User: Which surface does this 88-residue minibinder cover on its target, a clan AA aspartic protease from Acidobacteriota?

The target, possibly one domain of the protein: MPETLTFEIVYGYGDSEEGIAIPVTLASANGFYRASAKVDPGAEVCLFSNESGVQLGLDIERGIPRALGTIGGTTIESFGHEVTLQTLGITMTSVVYFAKYPGITRNLLGRLGWLRNLQIGIRDYDGKLFVAEYTEREQ

The starting binder: SEKGKKFKFPLKQILKENPDKQLPRFMIIIAKLKKNAETEEEKKGIKKLEKILDKILNKLLREEEITKEDLEELMDTLKEYFNIEEEN

Computed backbone of the complex, before any changes:
Amino acid sequence: MPETLTFEIVYGYGDSEEGIAIPVTLASANGFYRASAKVDPGAEVCLFSNESGVQLGLDIERGIPRALGTIGGTTIESFGHEVTLQTLGITMTSVVYFAKYPGITRNLLGRLGWLRNLQIGIRDYDGKLFVAEYTEREQ
Amino acid sequence: SEKGKKFKFPLKQILKENPDKQLPRFMIIIAKLKKNAETEEEKKGIKKLEKILDKILNKLLREEEITKEDLEELMDTLKEYFNIEEEN
């Protein structure tokens, strides 16, 4: 018998050179931020722009510090904050990292704070992202 | 037995604000309730709240205004499924 996964949500992300992007909303006590974010299983964490953290009213540098490596060998200084994240009808509390400096143009949904709470399937031939929440019972 | 544990939120204060400010507060409330939902009725309420919230957020994508009625639907559903106490 082949292994199977069951999904409740299907999202069409189209045929874009910008990768697999989905709508995301972040909320804090002081505001919310809506944008497109790239689904990135290669990212250890969720990384959002400095500008998004400012719009949320966060004191960015008071968050959990984290240096994130880039492909080019440079680093991005970032700070983790607990926010509410909603995408594709799924709401969660998540620690999301915000860049220290302006200039990041892509928001990333990574493993910690997003993917680890989900099951996903990618059928890129026709641009479909399949999503279900995943909660492993530890009884 | 009917509902789970009590949750405290400043709902009267929240409802007096602009819809723009109310929405992020409801998002935070829904996420907190989801993390702490225990009963099957509460879990059912979370699914309904998430559906209503998604509908509201999709209105923003269409550049539609968030109405008082939209937020009242969230409030009514929240009170229907959860044991809510007013916080001062």

Model: It covers a patch made mostly of strands, including the target's Thr25, Ala27, Phe32, Arg34, Thr84, Gln86 and Thr91, along with neighboring loops. The binder meets it with helices 2 and 3. All structures and binding outcomes here are computed from models, not measured.

User: With L53M+L57A, does the binder become less sticky toward the target?

Model: Yes, it is predicted to be far less sticky. The binder's Leu57 on helix 3 rests against the target's Thr25 and Gln86, and its backbone hydrogen-bonds to Arg34, whereas alanine only grazes Arg34. Binder position 53 is marginal with either side chain, and Leu60 loses its packing on the target's Arg34. Shrinking Leu57 probably leaves a gap, though the two mutations aren't tested separately.

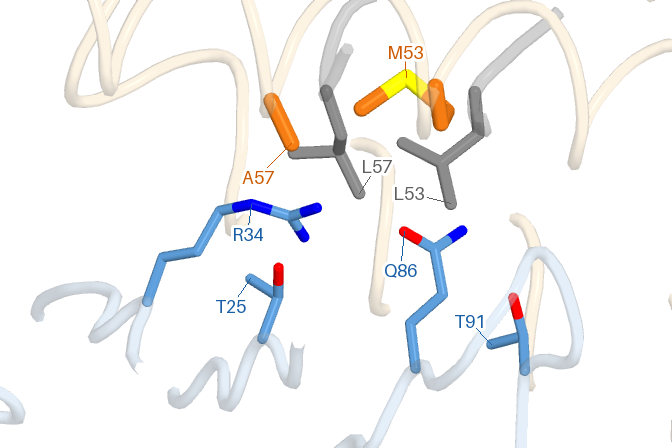
L57A and L53M near the target's Thr25, Arg34, Gln86 and Thr91, with old side chains in gray, new ones in orange and target residues in blue. Only one of the repeated predictions is pictured each time, with dashes for its possible hydrogen bonds; some don't hold up in repeat predictions, and the text doesn't count them.

User: Does P24K+E50D weaken the interaction?

Model: Yes, the modeled interaction weakens. On the binder's helix 2, Lys24 keeps proline's contacts with the target's Gly31 and Phe32 and adds a hydrogen bond to the Ala29 backbone. On helix 3, the shorter Asp50 trades glutamate's packing and backbone hydrogen bond at the target's Thr91 for a different bond to that residue and contact with Gly89. Either change could outweigh the added bond.

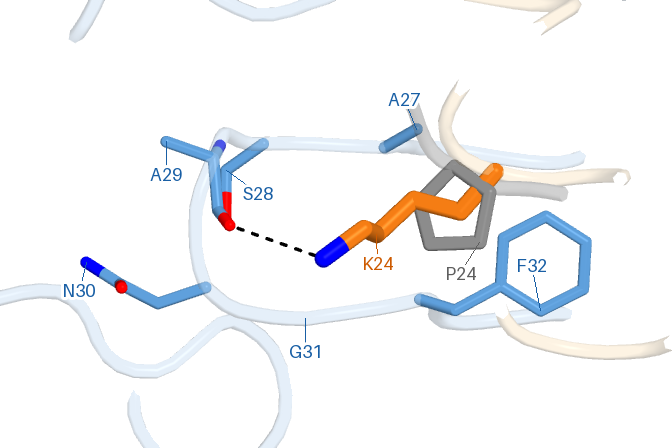
P24K beside the target's stretch from Ala27 to Phe32.

User: Describe the binding consequence of I30F.

Model: Decline, and the predicted drop is large. Phenylalanine on helix 2 still touches the target's Thr91, as isoleucine does. However, the binder's Glu50 stops packing there and shifts toward Gly89, while its Leu57 loses the target's Thr25. The bulky ring seems to disturb how helix 3 sits.

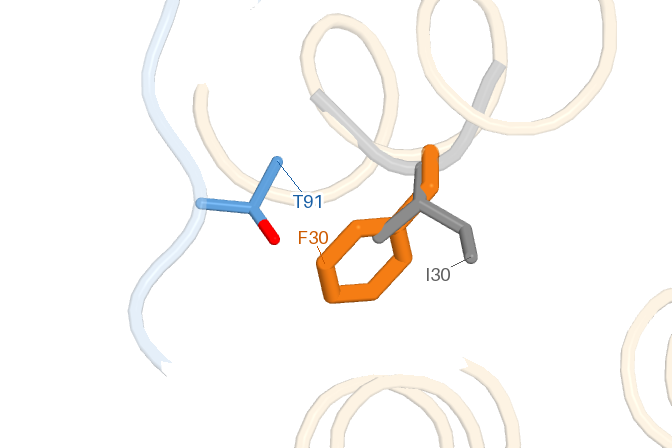
I30F next to the target's Thr91.

User: What's M27F likely to do to binding?

Model: Likely diminish it, by a wide margin. The binder's Met27 on helix 2 lies across the target's Thr25, Ala27 and Thr84. Phenylalanine keeps these and reaches Gln86, but the binder's Leu60 comes off the target's Arg34. Flexible methionine may conform to this surface better than a rigid ring does.

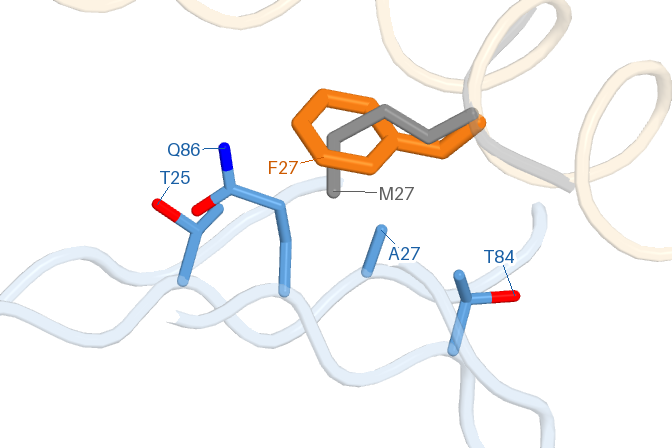
M27F with the target's Thr25, Ala27, Thr84 and Gln86.

User: Does P24A confer improved recognition of the target?

Model: Yes, predicted recognition improves, and this variant becomes the running best. Alanine keeps proline's contacts with the target's Gly31 and Phe32, and the binder's Asp20 now also lies against Phe32. A small side chain without proline's backbone constraint may let this part of helix 2 settle more snugly.

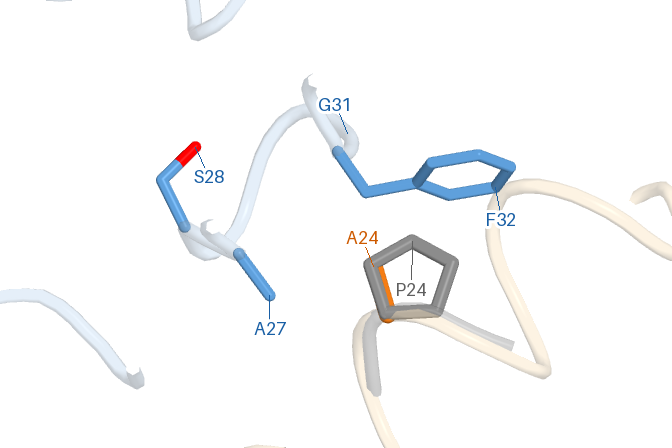
P24A with the target's Ala27, Ser28, Gly31 and Phe32.

User: Building on that, does K21T+K34H make the binder less sticky?

Model: Yes, less sticky in the prediction. On helix 2, the binder's Lys34 forms a salt bridge with the target's Glu133 and a hydrogen bond to the Thr91 backbone. Histidine, shorter and mostly neutral, hydrogen-bonds to Glu133 but loses both original interactions. The binder's Thr21 only brushes the target's Asn30, where lysine packs. New contacts with the target's Met92 and Gly89 apparently don't compensate, and either mutation may contribute.

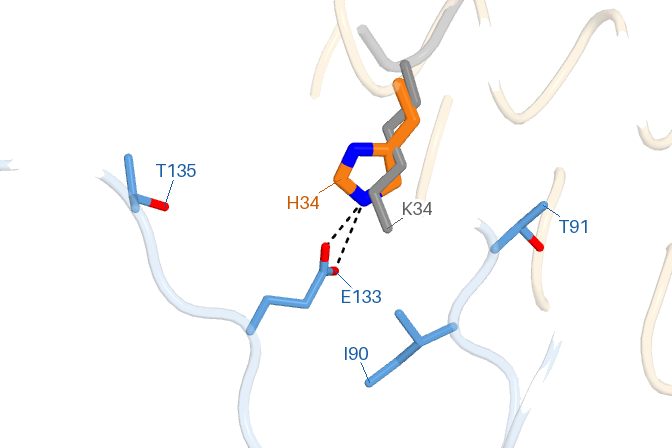
K34H with the target's Ile90, Thr91, Glu133 and Thr135.

User: Does I28Y+L60W weaken the interaction?

Model: Yes, it is predicted to weaken greatly. Tyrosine on helix 2 gives up isoleucine's contact with the target's Ser28 and scarcely reaches Thr84. Tryptophan on helix 3 still meets the target's Phe32 and Arg34, but the backbone hydrogen bond that Leu60 makes to Arg34 in the running best is gone. The binder's Met27 and Leu57 gain contact with Phe32, while Asp20 loses it and Ala24 leaves the target's Gly31. Together, the two large rings seem to shift the fit.

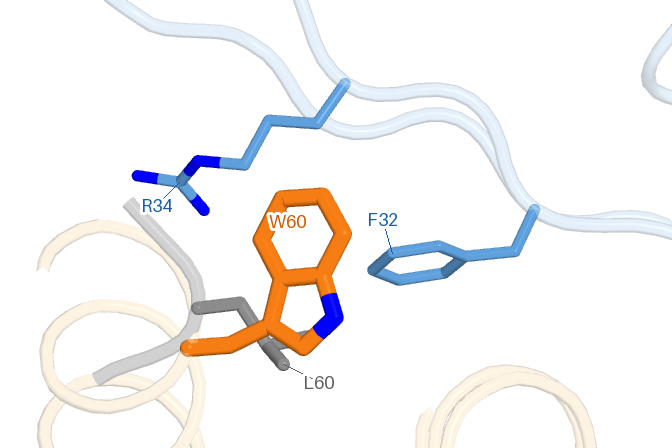
L60W beside the target's Phe32 and Arg34.

User: What is the binding consequence of N36H?

Model: None, according to the model. Position 36 is on helix 2, but neither asparagine nor histidine keeps a steady contact with the target. The running best still carries only P24A.

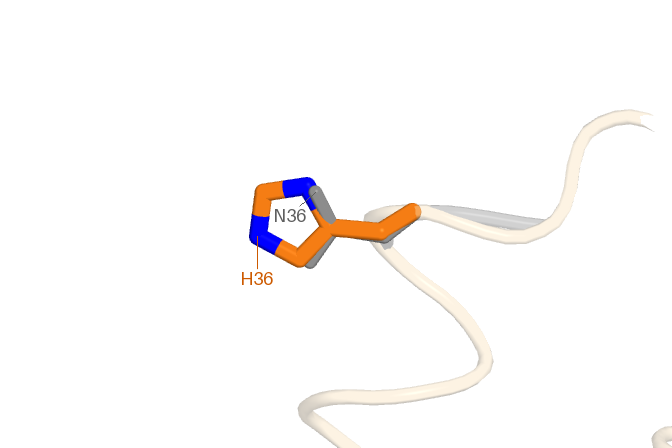
N36H, with no target residue close enough to draw.

User: What's A24I likely to do to binding?

Model: Likely diminish it. Isoleucine touches the target's Gly31 and Phe32 just as alanine does, but the binder's Asp20 and Leu23 both lose Phe32. The branched side chain probably props the helix away from the target. Glycine has no side chain, so a close approach there would suit a small partner.

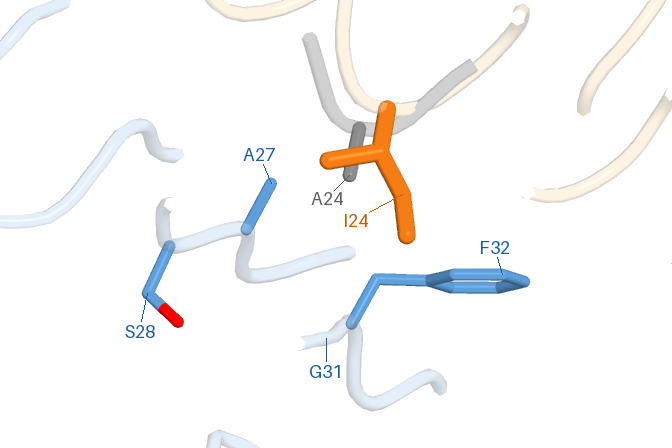
A24I with the target's Ala27, Ser28, Gly31 and Phe32.

User: Does D20S+E50L improve recognition?

Model: No, predicted recognition is far worse, and the model cannot place this variant reliably, so its contacts are unknown. In the running best, the binder's Asp20 lies against the target's Phe32, and its Glu50 hydrogen-bonds to the Thr91 backbone. Leucine's side chain cannot make that bond, which may matter more than removing a negative charge near the target's Glu133. That is tentative, since Asp20 changes too.

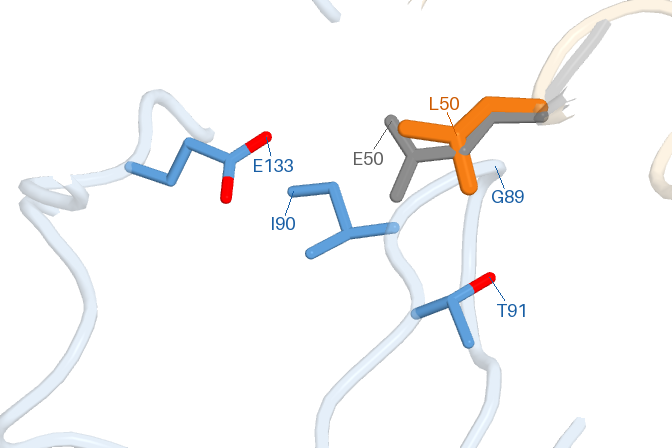
E50L, with the variant laid onto the earlier design's pose, near the target's Gly89, Ile90, Thr91 and Glu133.

User: With I28V+L61Q, does the binder become less sticky?

Model: No, it is predicted to become stickier, and both mutations join P24A in the running best. Valine keeps isoleucine's contact with the target's Ser28 using less bulk, and the binder's Ala31 now meets the target's Thr84. On helix 3, Leu61 only skims the target's Pro23 and Arg34 by this stage, whereas glutamine hydrogen-bonds to Arg34. A closer fit and a polar partner for arginine are both plausible reasons, but their shares can't be separated.

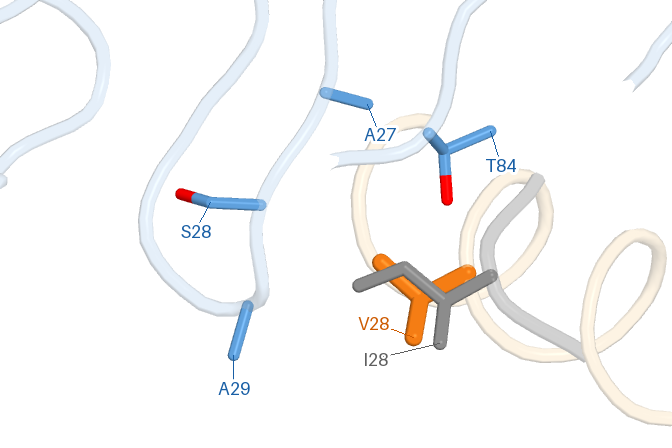
I28V with the target's Ala27, Ser28, Ala29 and Thr84.

User: Does L15M weaken the interaction?

Model: No, the modeled interaction is essentially unaffected. This exchanges one hydrophobic side chain for another on the binder's helix 1, and neither has a lasting contact with the target. It isn't carried forward.

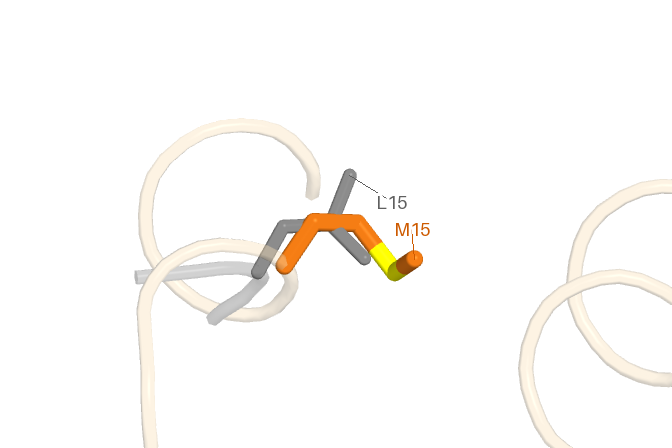
L15M, with no target residue within drawing range.

User: What verdict describes the binding consequence of E17L+K55R?

Model: None, as predicted binding stays about level. The binder's position 17, in a loop, and position 55, on helix 3, make no steady target contact before or after. Its Lys21 switches from packing against the target's Asn30 to hydrogen-bonding with that residue's backbone, with no evident benefit. The running best stands.

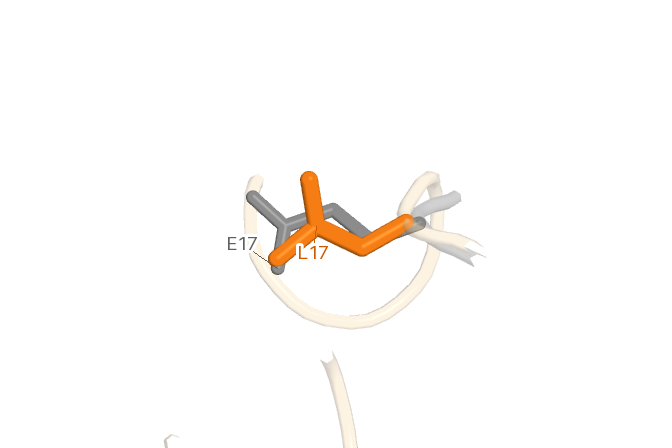
E17L, with no target residue near enough to show.

User: What's A24Y+L57N likely to do to binding?

Model: Likely diminish it severely. Tyrosine leaves alanine's place on the target's Gly31 and Phe32 and lies against Ala27, Ser28 and Ala29. The binder's Asp20, Lys21 and Met27 lose the target's Phe32, Asn30 and Thr25, respectively. The binder's Asn57 keeps Thr25 but replaces leucine's packing on Gln86 with a hydrogen bond. Crowding at 24 would fit the isoleucine result, though losing the hydrophobic Leu57 may also cost something.

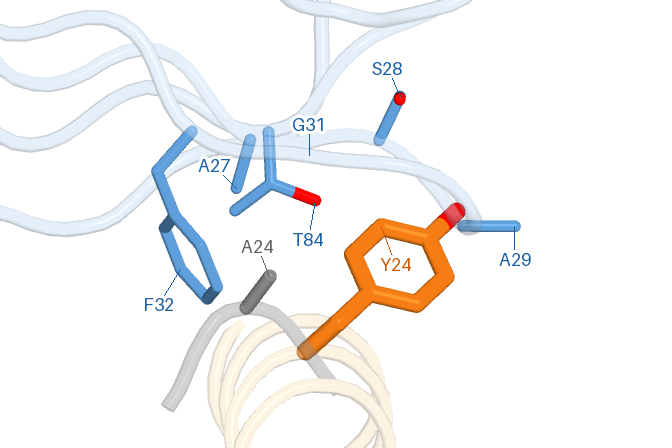
A24Y with the target's Ala27, Ser28, Ala29, Gly31, Phe32 and Thr84.

User: Does K55R+D76N confer improved recognition?

Model: No, predicted recognition is about the same. K55R preserves a positive charge on helix 3 and D76N removes a negative one on helix 4, but neither position steadily engages the target. Neither mutation is kept.

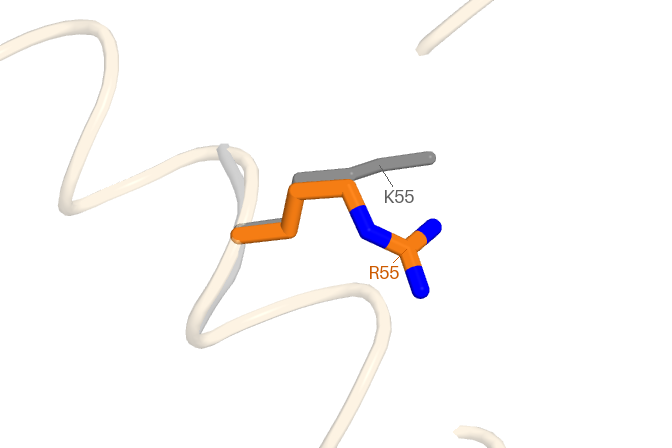
K55R, with no target residue close enough to draw.

User: Does Q13E make the binder less sticky?

Model: No, it is expected to be about equally sticky. The added negative charge sits on helix 1, where neither glutamine nor glutamate has a regular partner on the target. The running best is unchanged.

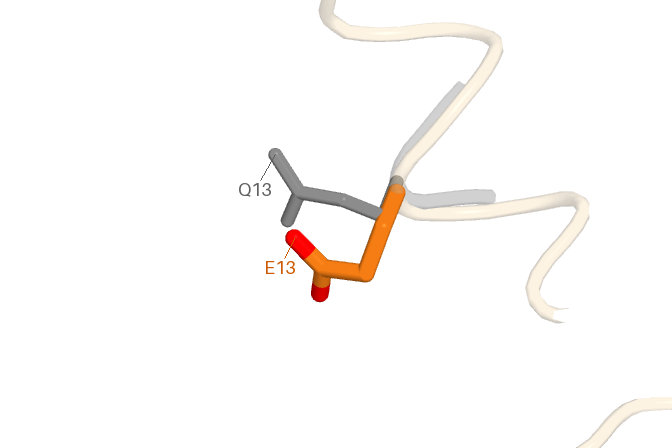
Q13E, with no target residue within drawing range.

User: Does K6T+K48E weaken the interaction?

Model: No, the predicted interaction is much the same. The binder loses a positive charge in a loop and reverses another on helix 3, but both sites lack steady target contacts before and after. These mutations aren't kept either.

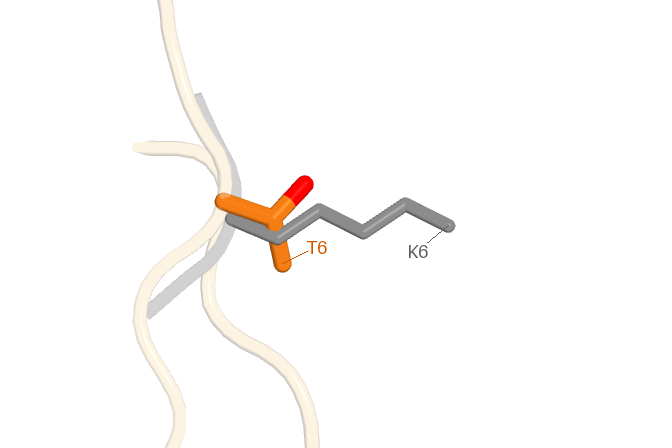
K6T, with no target residue near enough to show.

User: Which design is best overall?

Model: The one carrying P24A+I28V+L61Q. It is predicted to bind better than the starting design, and its interface is modeled with confidence.

Its sequence: SEKGKKFKFPLKQILKENPDKQLARFMVIIAKLKKNAETEEEKKGIKKLEKILDKILNKLQREEEITKEDLEELMDTLKEYFNIEEEN

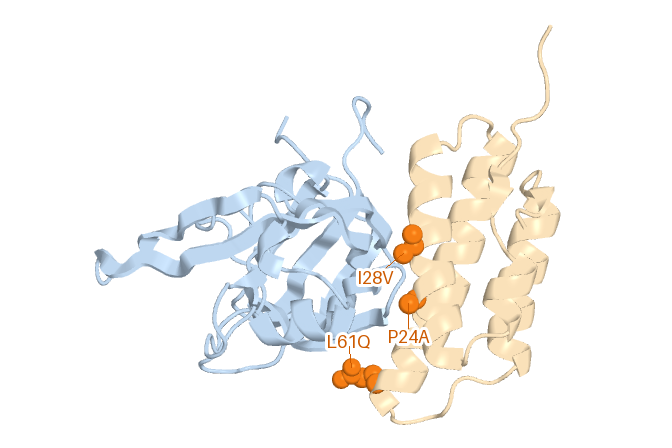
The whole final complex, with the target in pale blue, the binder in pale orange and side chains that differ from the start as orange spheres.

User: What does this target want from a binder?

Model: The predictions favor compact or flexible side chains along helix 2. The clearest single-mutation evidence supports a small alanine at binder position 24 against the target's Gly31 and Phe32, methionine at 27 across Thr25, Ala27 and Thr84, and isoleucine at 30 against Thr91.

Paired mutations suggest the rest less firmly. They favor the binder's Val28 on the target's Ser28, Leu57 on Thr25 and Gln86, and Leu60 on Phe32. For polar contacts, they favor the binder's Lys34 pairing with Glu133, Lys34 and Glu50 bonding to the Thr91 backbone, and Gln61 bonding to Arg34. The binder's Asp54 also hydrogen-bonds to the target's Gln86 and Gly89 backbone, though it is never varied.

The main thing to avoid is added bulk at the interface: every variant with an aromatic ring at 24, 27, 28, 30 or 60 is predicted to bind far worse. Replacing Lys34, Glu50 or Leu57 also looks risky, while the mutations at positions without target contacts leave predicted binding about the same.